# Fitting an antibody to a DUF6966 domain

A methionine sits between two glycines in a loop of this target, a DUF6966 domain-containing protein from Actinomycetes. That loop and the neighbouring helices formed the site for an antibody Fv, which was altered step by step. All structures and binding effects here were computed; none were measured.

Target: MKPEDVRDDVARLAELLGEAVTLLERYGETRWASLLSASKRELLAGDAHGLLRLQNAFGGMGSLNDLLIMEANGHPVQRDDERNVNERLTALRSEISQLARKPSFDA

Starting Fv: VH: QVQLQQSGAELMKPGASVKISCKSTGYKIKYRIMEWIKQRPGHGLEWIGEILPYRDKTNYNEKFKGKATFTADTSSNTAYMQLSSLTFEDSAVYYCARPARPSSRSGMDYWGQGTSVTVSS VL: DIVMTQSPSSLSASLGGRVTITCKASQDIFDDLGWYQHRPGKGPRLLIHYAGDLAPGIPSRFSGGGSGRDYSFNISNLEPEDIATYYCLQYSSGSTFGGGTKLEIK

Structure prediction before any mutation:
């Protein structure tokens, strides 16, 4: 594994986390947004705690993977927009999770 | 207005099973985690586990695997916990509770009134 | 499973006084920690969530802090209604209550 490959993965992960933070803040999930923002900041600083925080966000029941943005759950979203918002959230979650699990980060 | 209404007190014999209900008004349980908690006199509070109905997911405290079983009926907006093979140590007050936000990582600020289960011979 | 170690198991203090209760987690819980009050004959009541944020309607004489694995809870200006057992709860991975702290007021 080359050092520049790890830096590229960190840069991509930070970009995705920024997009996720923006989405989560827009739809009233300020605590999830704060957690991912802290993870992004730590990752960019080379702090291993950033990856652990991120992995914890995707672990277990009630994690980020279980989140649905819905008017019925009190989110500020129009019902017609729910599908598109959750599809975007799912795409972000999938790529973030895939990058966070890469073997290069285990070293 | 969110309210969790639990079923009434139960007097049970050792070896029996009991099913406690938790009916929600003011929100739909389908998309929200429901938590279950045990309060045994002199032993403090114990987390039993949780259910997320729309994913058909449960997560049990290891201590209660095989003892507790969670189900939910989204059409009646009611969550259930069944306790099997009752012993004297199962005598407790049992609570259902909901995290205040859609994620369980927001604390449980909505609690049922509690259901007392007494196991005696 | 995350183990929560709560200290002390009991406390005695005077009206108007101040107490501190601590919880230590077996791993980082990322501020996913609540503090609960359990008064005799009543159901549990959330006082603080996210380690330091007061729940709605809770007086500011209750406070919390800490991070990582080490968390604290304070009650100032103790009142008779504060006689209760207090619990921390981690909700970062599953949930785990601390062992509780029984508060008595002389």
């Amino acid at each position: 594994m080359k050092p520049e490959d790890v830096r590229d993965d960190v840069a991509r992960l930070a970009e995705l986390l920024g997009e996720a933070v923006t989405l989560l803040e827009r739809y009233g999930e300020t605590r999830w947004a704060s957690l991912l923002s802290a993870s992004k900041r730590e990752l960019l600083a080379g702090d291993a705690h950033g990856l652990l925080r991120l992995q914890n966000a995707f672990g277990g029941m009630g994690s980020l993977n279980d989140l649905l943005i819905m008017e019925a759950n009190g989110h500020p979203v129009q019902r017609d927009d729910e599908r598109n918002v959750n599809e975007r959230l799912t795409a972000l979650r999938s790529e973030i999770s895939q990058l966070a699990r890469k073997p290069s980060f285990d070293a | 207005q969110v309210q969790l209404q639990q079923s009434g007190a139960e007097l049970m014999k050792p070896g029996a099973s009991v099913k406690i209900s938790c009916k929600s008004t003011g929100y739909k349980i389908k998309y929200r985690i429901m938590e279950w908690i045990k309060q045994r006199p002199g032993h403090g509070l114990e987390w039993i586990g949780e259910i997320l109905p729309y994913r058909d997911k449960t997560n049990y405290n290891e201590k209660f695997k095989g003892k507790a079983t969670f189900t939910a009926d989204t059409s009646s907006n009611t969550a259930y916990m069944q306790l099997s093979s009752l012993t004297f140590e199962d005598s407790a007050v049992y609570y259902c509770a909901r995290p205040a936000r859609p994620s369980s990582r927001s604390g449980m600020d909505y609690w049922g009134q509690g259901t007392s289960v007494t196991v005696s011979s | 499973d995350i183990v929560m170690t709560q200290s002390p198991s009991s406390l005695s203090a005077s009206l108007g006084g101040r107490v501190t209760i601590t919880c230590k987690a077996s791993q980082d819980i990322f501020d996913d920690l609540g503090w609960y009050q359990h008064r005799p004959g009543k159901g549990p009541r959330l006082l603080i969530h996210y380690a330091g944020d007061l729940a709605p309607g809770i007086p500011s004489r209750f406070s919390g802090g800490g991070s990582g694995r080490d968390y604290s809870f304070n009650i100032s200006n103790l009142e008779p209604e504060d006689i209760a057992t207090y619990y921390c709860l981690q909700y970062s991975s599953g949930s785990t209550f601390g062992g509780g702290t029984k508060l008595e007021i002389k």

Antibody residues are marked HC (heavy chain) or LC (light chain), and unmarked residues are the target's. Numbering is sequential along each chain.

In the starting model, HC I33, E50, K57 and N59 gathered around that methionine, M61, while HC R55 and K57 formed salt bridges with D66. HC R105 reached the backbone of N56 and G59, and LC F30 lay against helical R53 and N56.

## The heavy chain along the target loop

Swapped into the starting design, HC K30I and S103T boosted predicted binding. HC position 30 made no lasting contact either way. In CDR-H3, the serine had hydrogen-bonded to the G62 backbone; the threonine bonded to the D66 backbone instead and rested against that residue. Its extra methyl group may have improved the fit, though neither substitution was tested alone. This variant became the current lead.

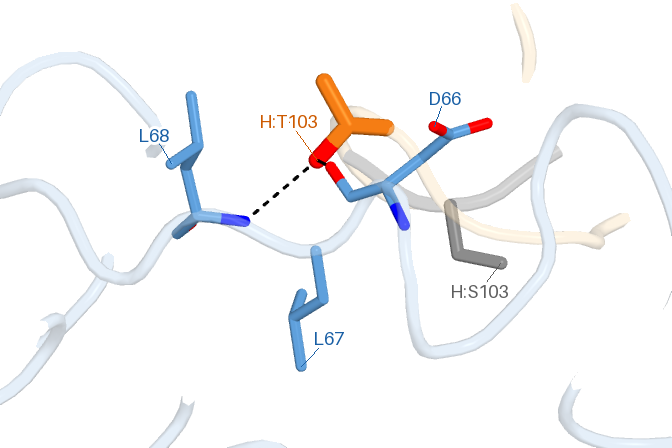
HC S103T near target D66, L67 and L68, with the old binder laid onto the new pose; close-ups show old side chains in gray, new ones in orange and target residues in blue. Only one of the repeated predictions is pictured each time, with dashes for its possible hydrogen bonds; a bond that most other predictions lack is treated as absent in the text.

Next came HC D56G, R101N, T103G and R105T, and the variant was predicted to bind far more loosely. HC D56 had no stable contact, but the others had supplied a salt bridge to E29 and backbone hydrogen bonds at N56, G59 and D66. Shorter side chains probably could not cover that ground, although no reliable pose emerged to show it.

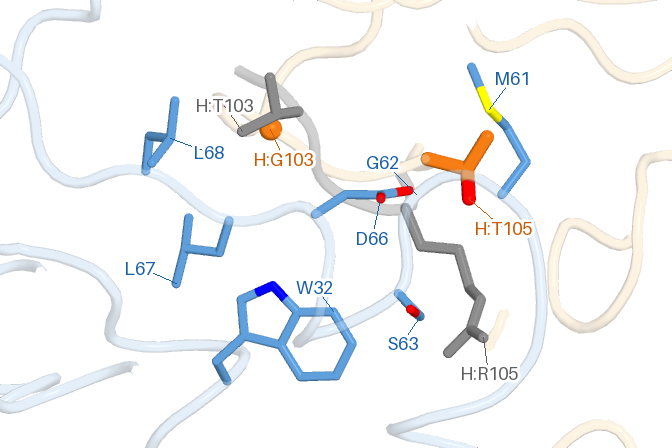
HC R105T and T103G with target W32, M61, G62 and D66.

With HC I33Q, L52I, T103N and R105F introduced, modelled affinity fell steeply. The docking was uncertain. Glutamine put a polar group where isoleucine had touched the greasy M61, phenylalanine lacked arginine's charge and hydrogen-bond donors, and the other substitutions reshaped contacts with D66. Any of these could have contributed.

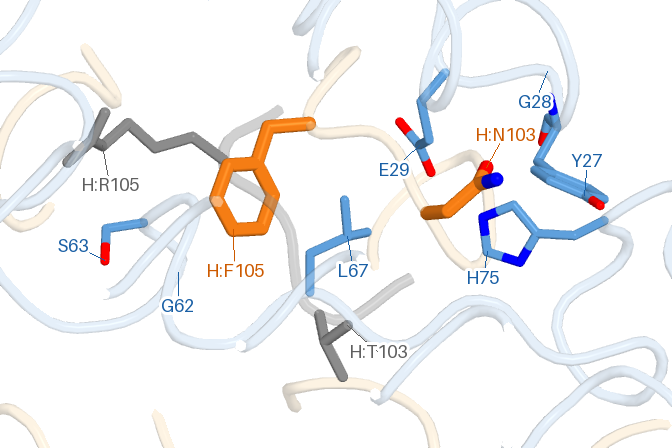
HC R105F and T103N, laid onto the earlier pose, with target E29, G62, S63 and L67.

Against the current lead, the HC Y54E and R105N variant was a much weaker predicted binder. The tyrosine in CDR-H2 had leaned on L68. Glutamate offered no ring and brought negative charge toward D66, while asparagine had far less reach than arginine. With no trustworthy pose, these remained plausible causes only.

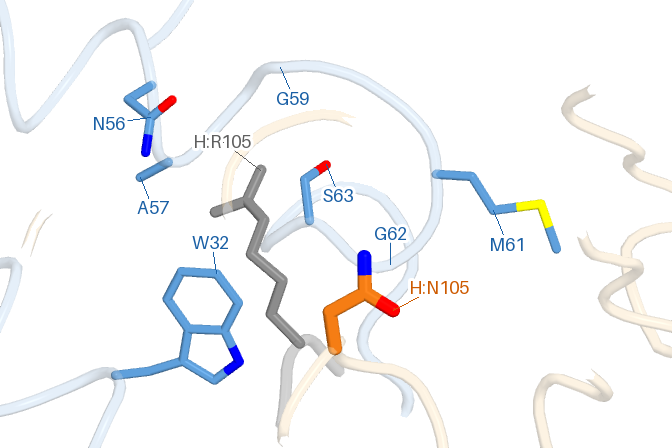
HC R105N with target N56, G59, M61 and G62.

## The light chain and the helices

Combining HC L52G and P102R with LC D28Q and S92R badly impaired computed binding. The original residues had touched D66, N73, H49 and N56, respectively, and the model could not place the variant with confidence. Removing a leucine side chain while adding bulky arginines may have disturbed both halves of the interface.

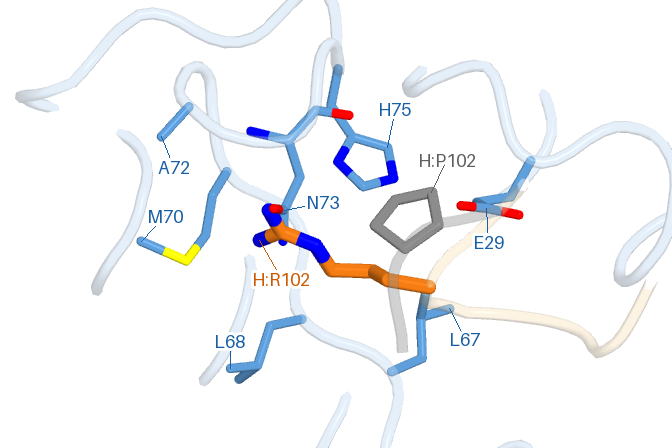
HC P102R, laid onto the earlier pose, with target L68, M70 and N73.

As for LC S92N alone, it was predicted to bind much more tightly, and it became the current lead. Serine and asparagine at this CDR-L3 position both hydrogen-bonded to N56. The longer amide, which can donate and accept, may have met its partner at a better distance or angle. Contacts also shifted elsewhere: HC Y31 gained a hydrogen bond with N73, and HC R101 moved against the like-charged R31. The contacts alone did not explain so large a gain.

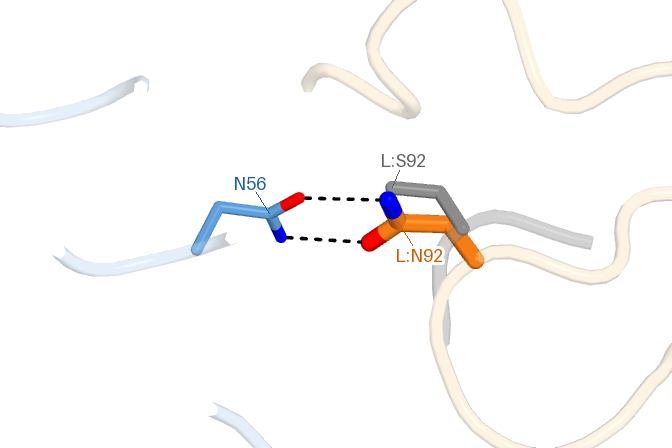
LC S92N beside target N56.

With LC L33V introduced, predicted affinity fell. Neither residue at this CDR-L1 position held a contact with the target, so the effect was presumably indirect. HC N59 let go of M61, and HC T103 lost its bond to the D66 backbone while picking up L67. Why a smaller side chain did this was unclear, and the current lead stayed.

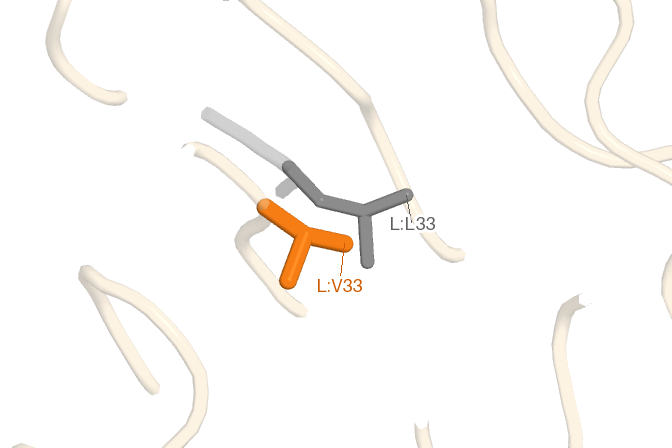
LC L33V, with no target residue close enough to draw.

## CDR-H3 between helix and loop

The next step paired LC L33V with HC P99N, R101Q and G107A, and the variant bound more tightly than the current lead in the prediction. Only HC R101 had been touching the target, forming a salt bridge with E29 but also pressing against positive R31. Glutamine gave up both the attraction and the repulsion, possibly a worthwhile trade. Meanwhile HC L52 gained contact with M61, and HC T103 again lost its bond to D66. No single substitution could be credited, and all were carried forward, including the valine that had been unfavourable alone.

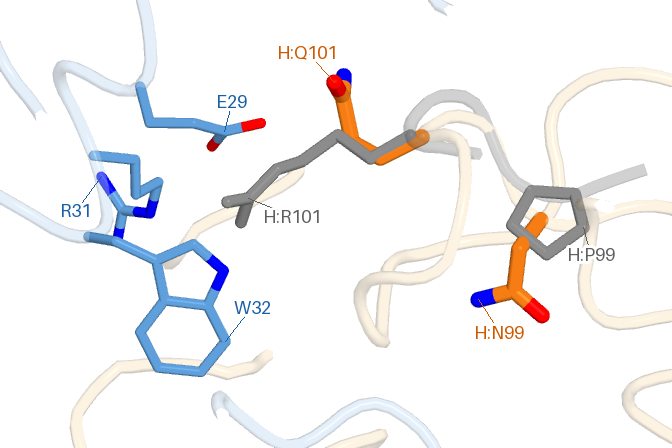
HC R101Q and P99N near target E29, R31 and W32.

Swapped into this new lead, HC R105I impaired predicted binding. Arginine had hydrogen-bonded to the N56 side chain and to the backbone of N56 and G59. Isoleucine kept only the packing and main-chain bond with G62, and HC Y54 and R55 also lost their bonds to the target backbone. A branched, uncharged side chain seemed poorly suited to this polar spot.

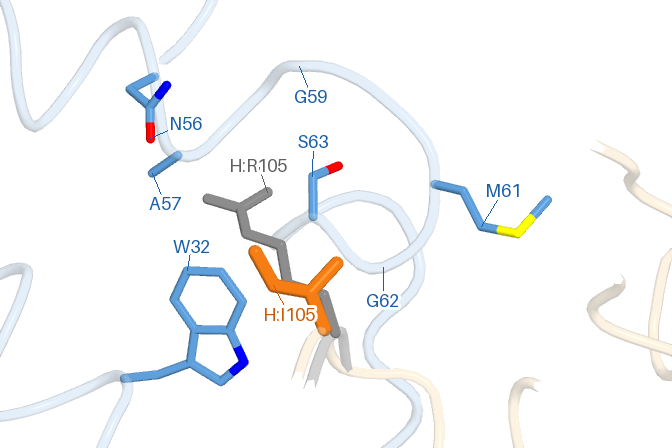
HC R105I with target N56, G59 and G62.

HC R105K, in turn, was predicted to bind about as well as the current lead, which was kept. Lysine lost the same bonds to N56 and G59 as isoleucine and likewise held on to G62, while HC T103 gained a bond to the L68 backbone. Arginine's particular hydrogen bonds thus looked dispensable. A long, flexible, positive side chain may have mattered more.

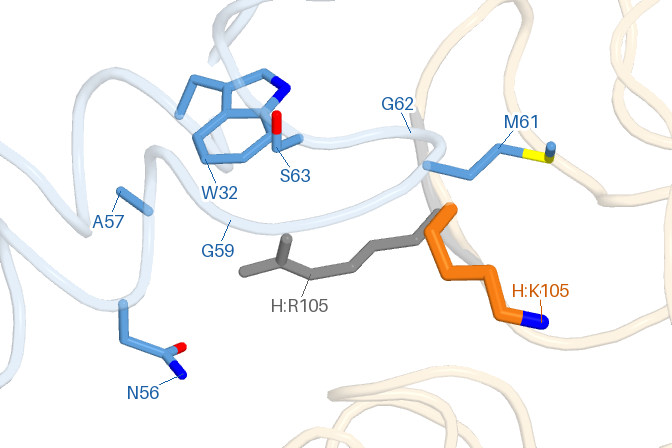
HC R105K with target N56, G59 and G62.

## Around M61, D66 and the helical face

With HC L52K and LC Y50E introduced, computed affinity dropped sharply, and no dependable pose remained. The leucine had bridged M61 and D66, and the tyrosine had lain against R31. On paper, each new charge complemented a target neighbour. The result suggested that pairing charges did not make up for the lost packing at one or both positions.

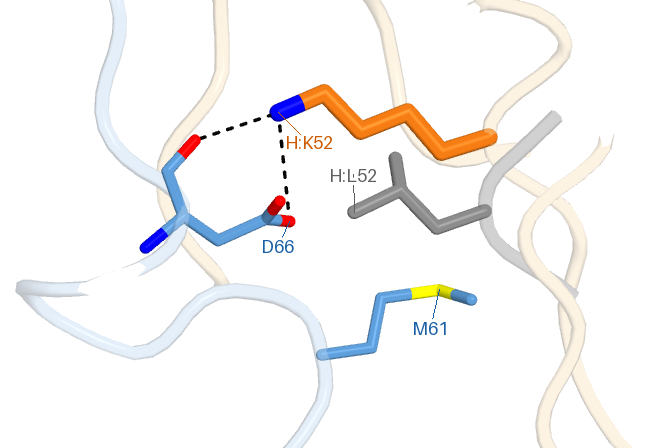
HC L52K beside target M61 and D66.

Compared with the current lead, LC F30H was a far weaker predicted binder. Phenylalanine had spread across H49, L52, R53 and N56, whereas histidine only grazed R53. HC R105 also lost its bonds to N56, and HC S104 its packing against W32. The smaller, more polar ring apparently could not cover this helical patch, and neighbouring contacts loosened with it.

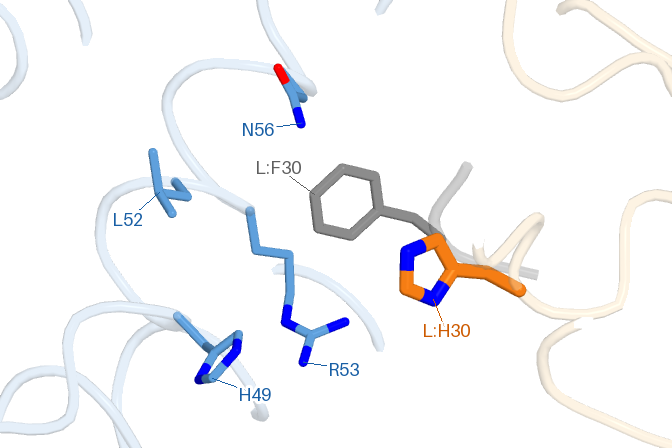
LC F30H against target H49, L52, R53 and N56.

Putting HC R105P into the current lead greatly impaired modelled binding. Proline touched W32 and G62 but lost arginine's hydrogen bonds, including the main-chain bond to G62 that isoleucine and lysine had preserved. Proline has no backbone NH and restricts loop shape, which may explain why it fared worse than either. HC L52 also slipped off M61, and HC S104 lost its bond to W32.

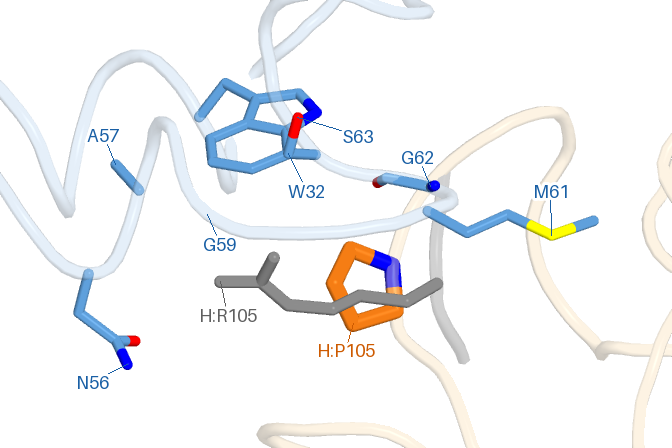
HC R105P with target W32, N56, G59 and G62.

The variant carrying HC M34T, L52Q and Y54R with LC D31G was predicted to bind far more loosely. HC M34 and LC D31 had made no persistent contacts. HC L52 and Y54, however, had covered M61, D66 and L68, with the tyrosine also bonding to the D66 backbone. Polar replacements probably suited the methionine and leucine poorly, but the pose was too uncertain to tell.

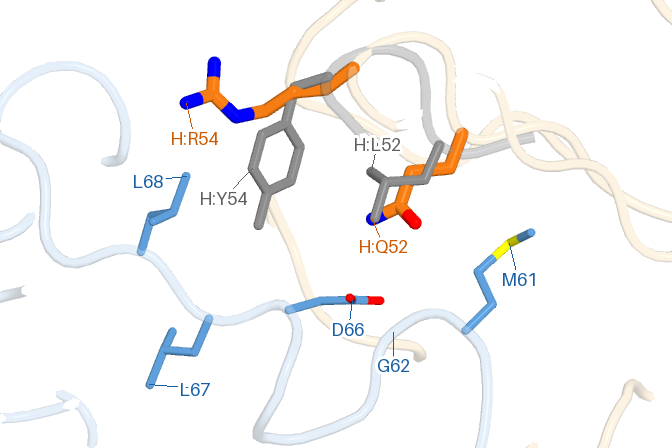
HC L52Q and Y54R with target M61, D66 and L68.

With HC I33E and LC F30Y introduced, predicted affinity plunged. Glutamate placed a charge where isoleucine had met M61, and tyrosine added a hydroxyl to the ring lying on the helix. The charge seemed the harsher change, but the substitutions were not separated and the model found no convincing pose.

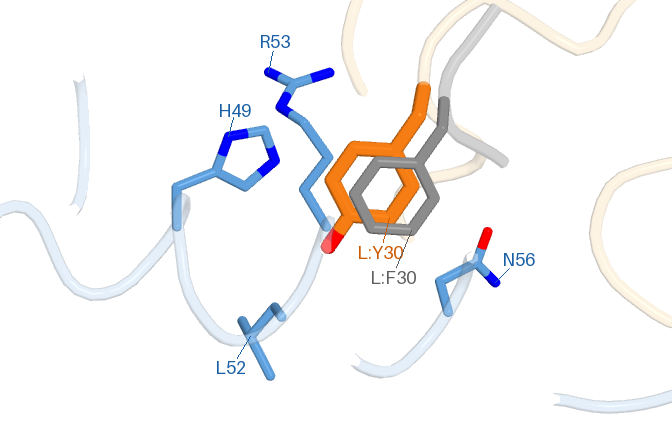
LC F30Y, laid onto the earlier pose, with target H49, L52, R53 and N56.

Set against the current lead, HC L52D, R55F and T58I with LC F30Y gave much weaker computed binding, again without a credible pose. HC R55 had formed a salt bridge with D66 and bonded to the N65 backbone. Removing it while placing aspartate near D66 plausibly turned attraction into repulsion. HC T58 had only brushed M61, and the effect of the LC tyrosine remained unresolved.

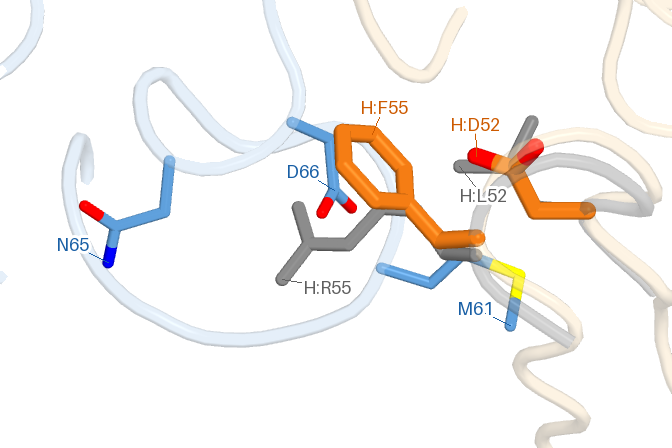
HC R55F and L52D, laid onto the earlier pose, with target M61, N65 and D66.

## What the site asks of a binder

The best design carried HC K30I, P99N, R101Q, S103T and G107A with LC L33V and S92N. It had a confidently modelled interface and was predicted to bind far better than the start.

Final Fv: VH: QVQLQQSGAELMKPGASVKISCKSTGYKIIYRIMEWIKQRPGHGLEWIGEILPYRDKTNYNEKFKGKATFTADTSSNTAYMQLSSLTFEDSAVYYCARNAQPTSRSAMDYWGQGTSVTVSS VL: DIVMTQSPSSLSASLGGRVTITCKASQDIFDDVGWYQHRPGKGPRLLIHYAGDLAPGIPSRFSGGGSGRDYSFNISNLEPEDIATYYCLQYNSGSTFGGGTKLEIK

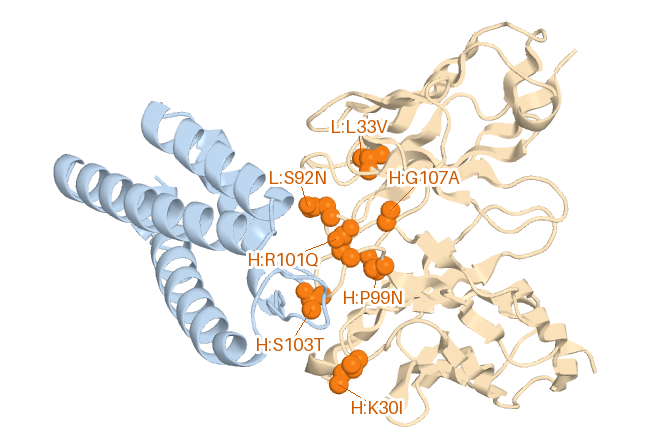
The final complex, with the target in pale blue, the binder in pale orange and side chains that differ from the start as orange spheres.

On the helical face, the predictions favoured phenylalanine at LC 30 across H49, L52, R53 and N56, and asparagine at LC 92 to hydrogen-bond with N56. Along the loop, they favoured arginine or lysine at HC 105, with a backbone free to bond to G62. These preferences rested on single substitutions.

Evidence from combined substitutions was less direct. It favoured keeping hydrophobic HC I33 and L52 against M61, aromatic HC Y54 over L68 and LC Y50 on R31, and positive HC R55 at D66, where HC K57 also formed a salt bridge. Neutral glutamine at HC 101 was compatible with better predicted binding despite giving up E29.

The predictions argued against histidine at LC 30 and isoleucine or proline at HC 105. More tentatively, they disfavoured acids near D66 and polar or charged replacements for the side chains covering M61 and L68.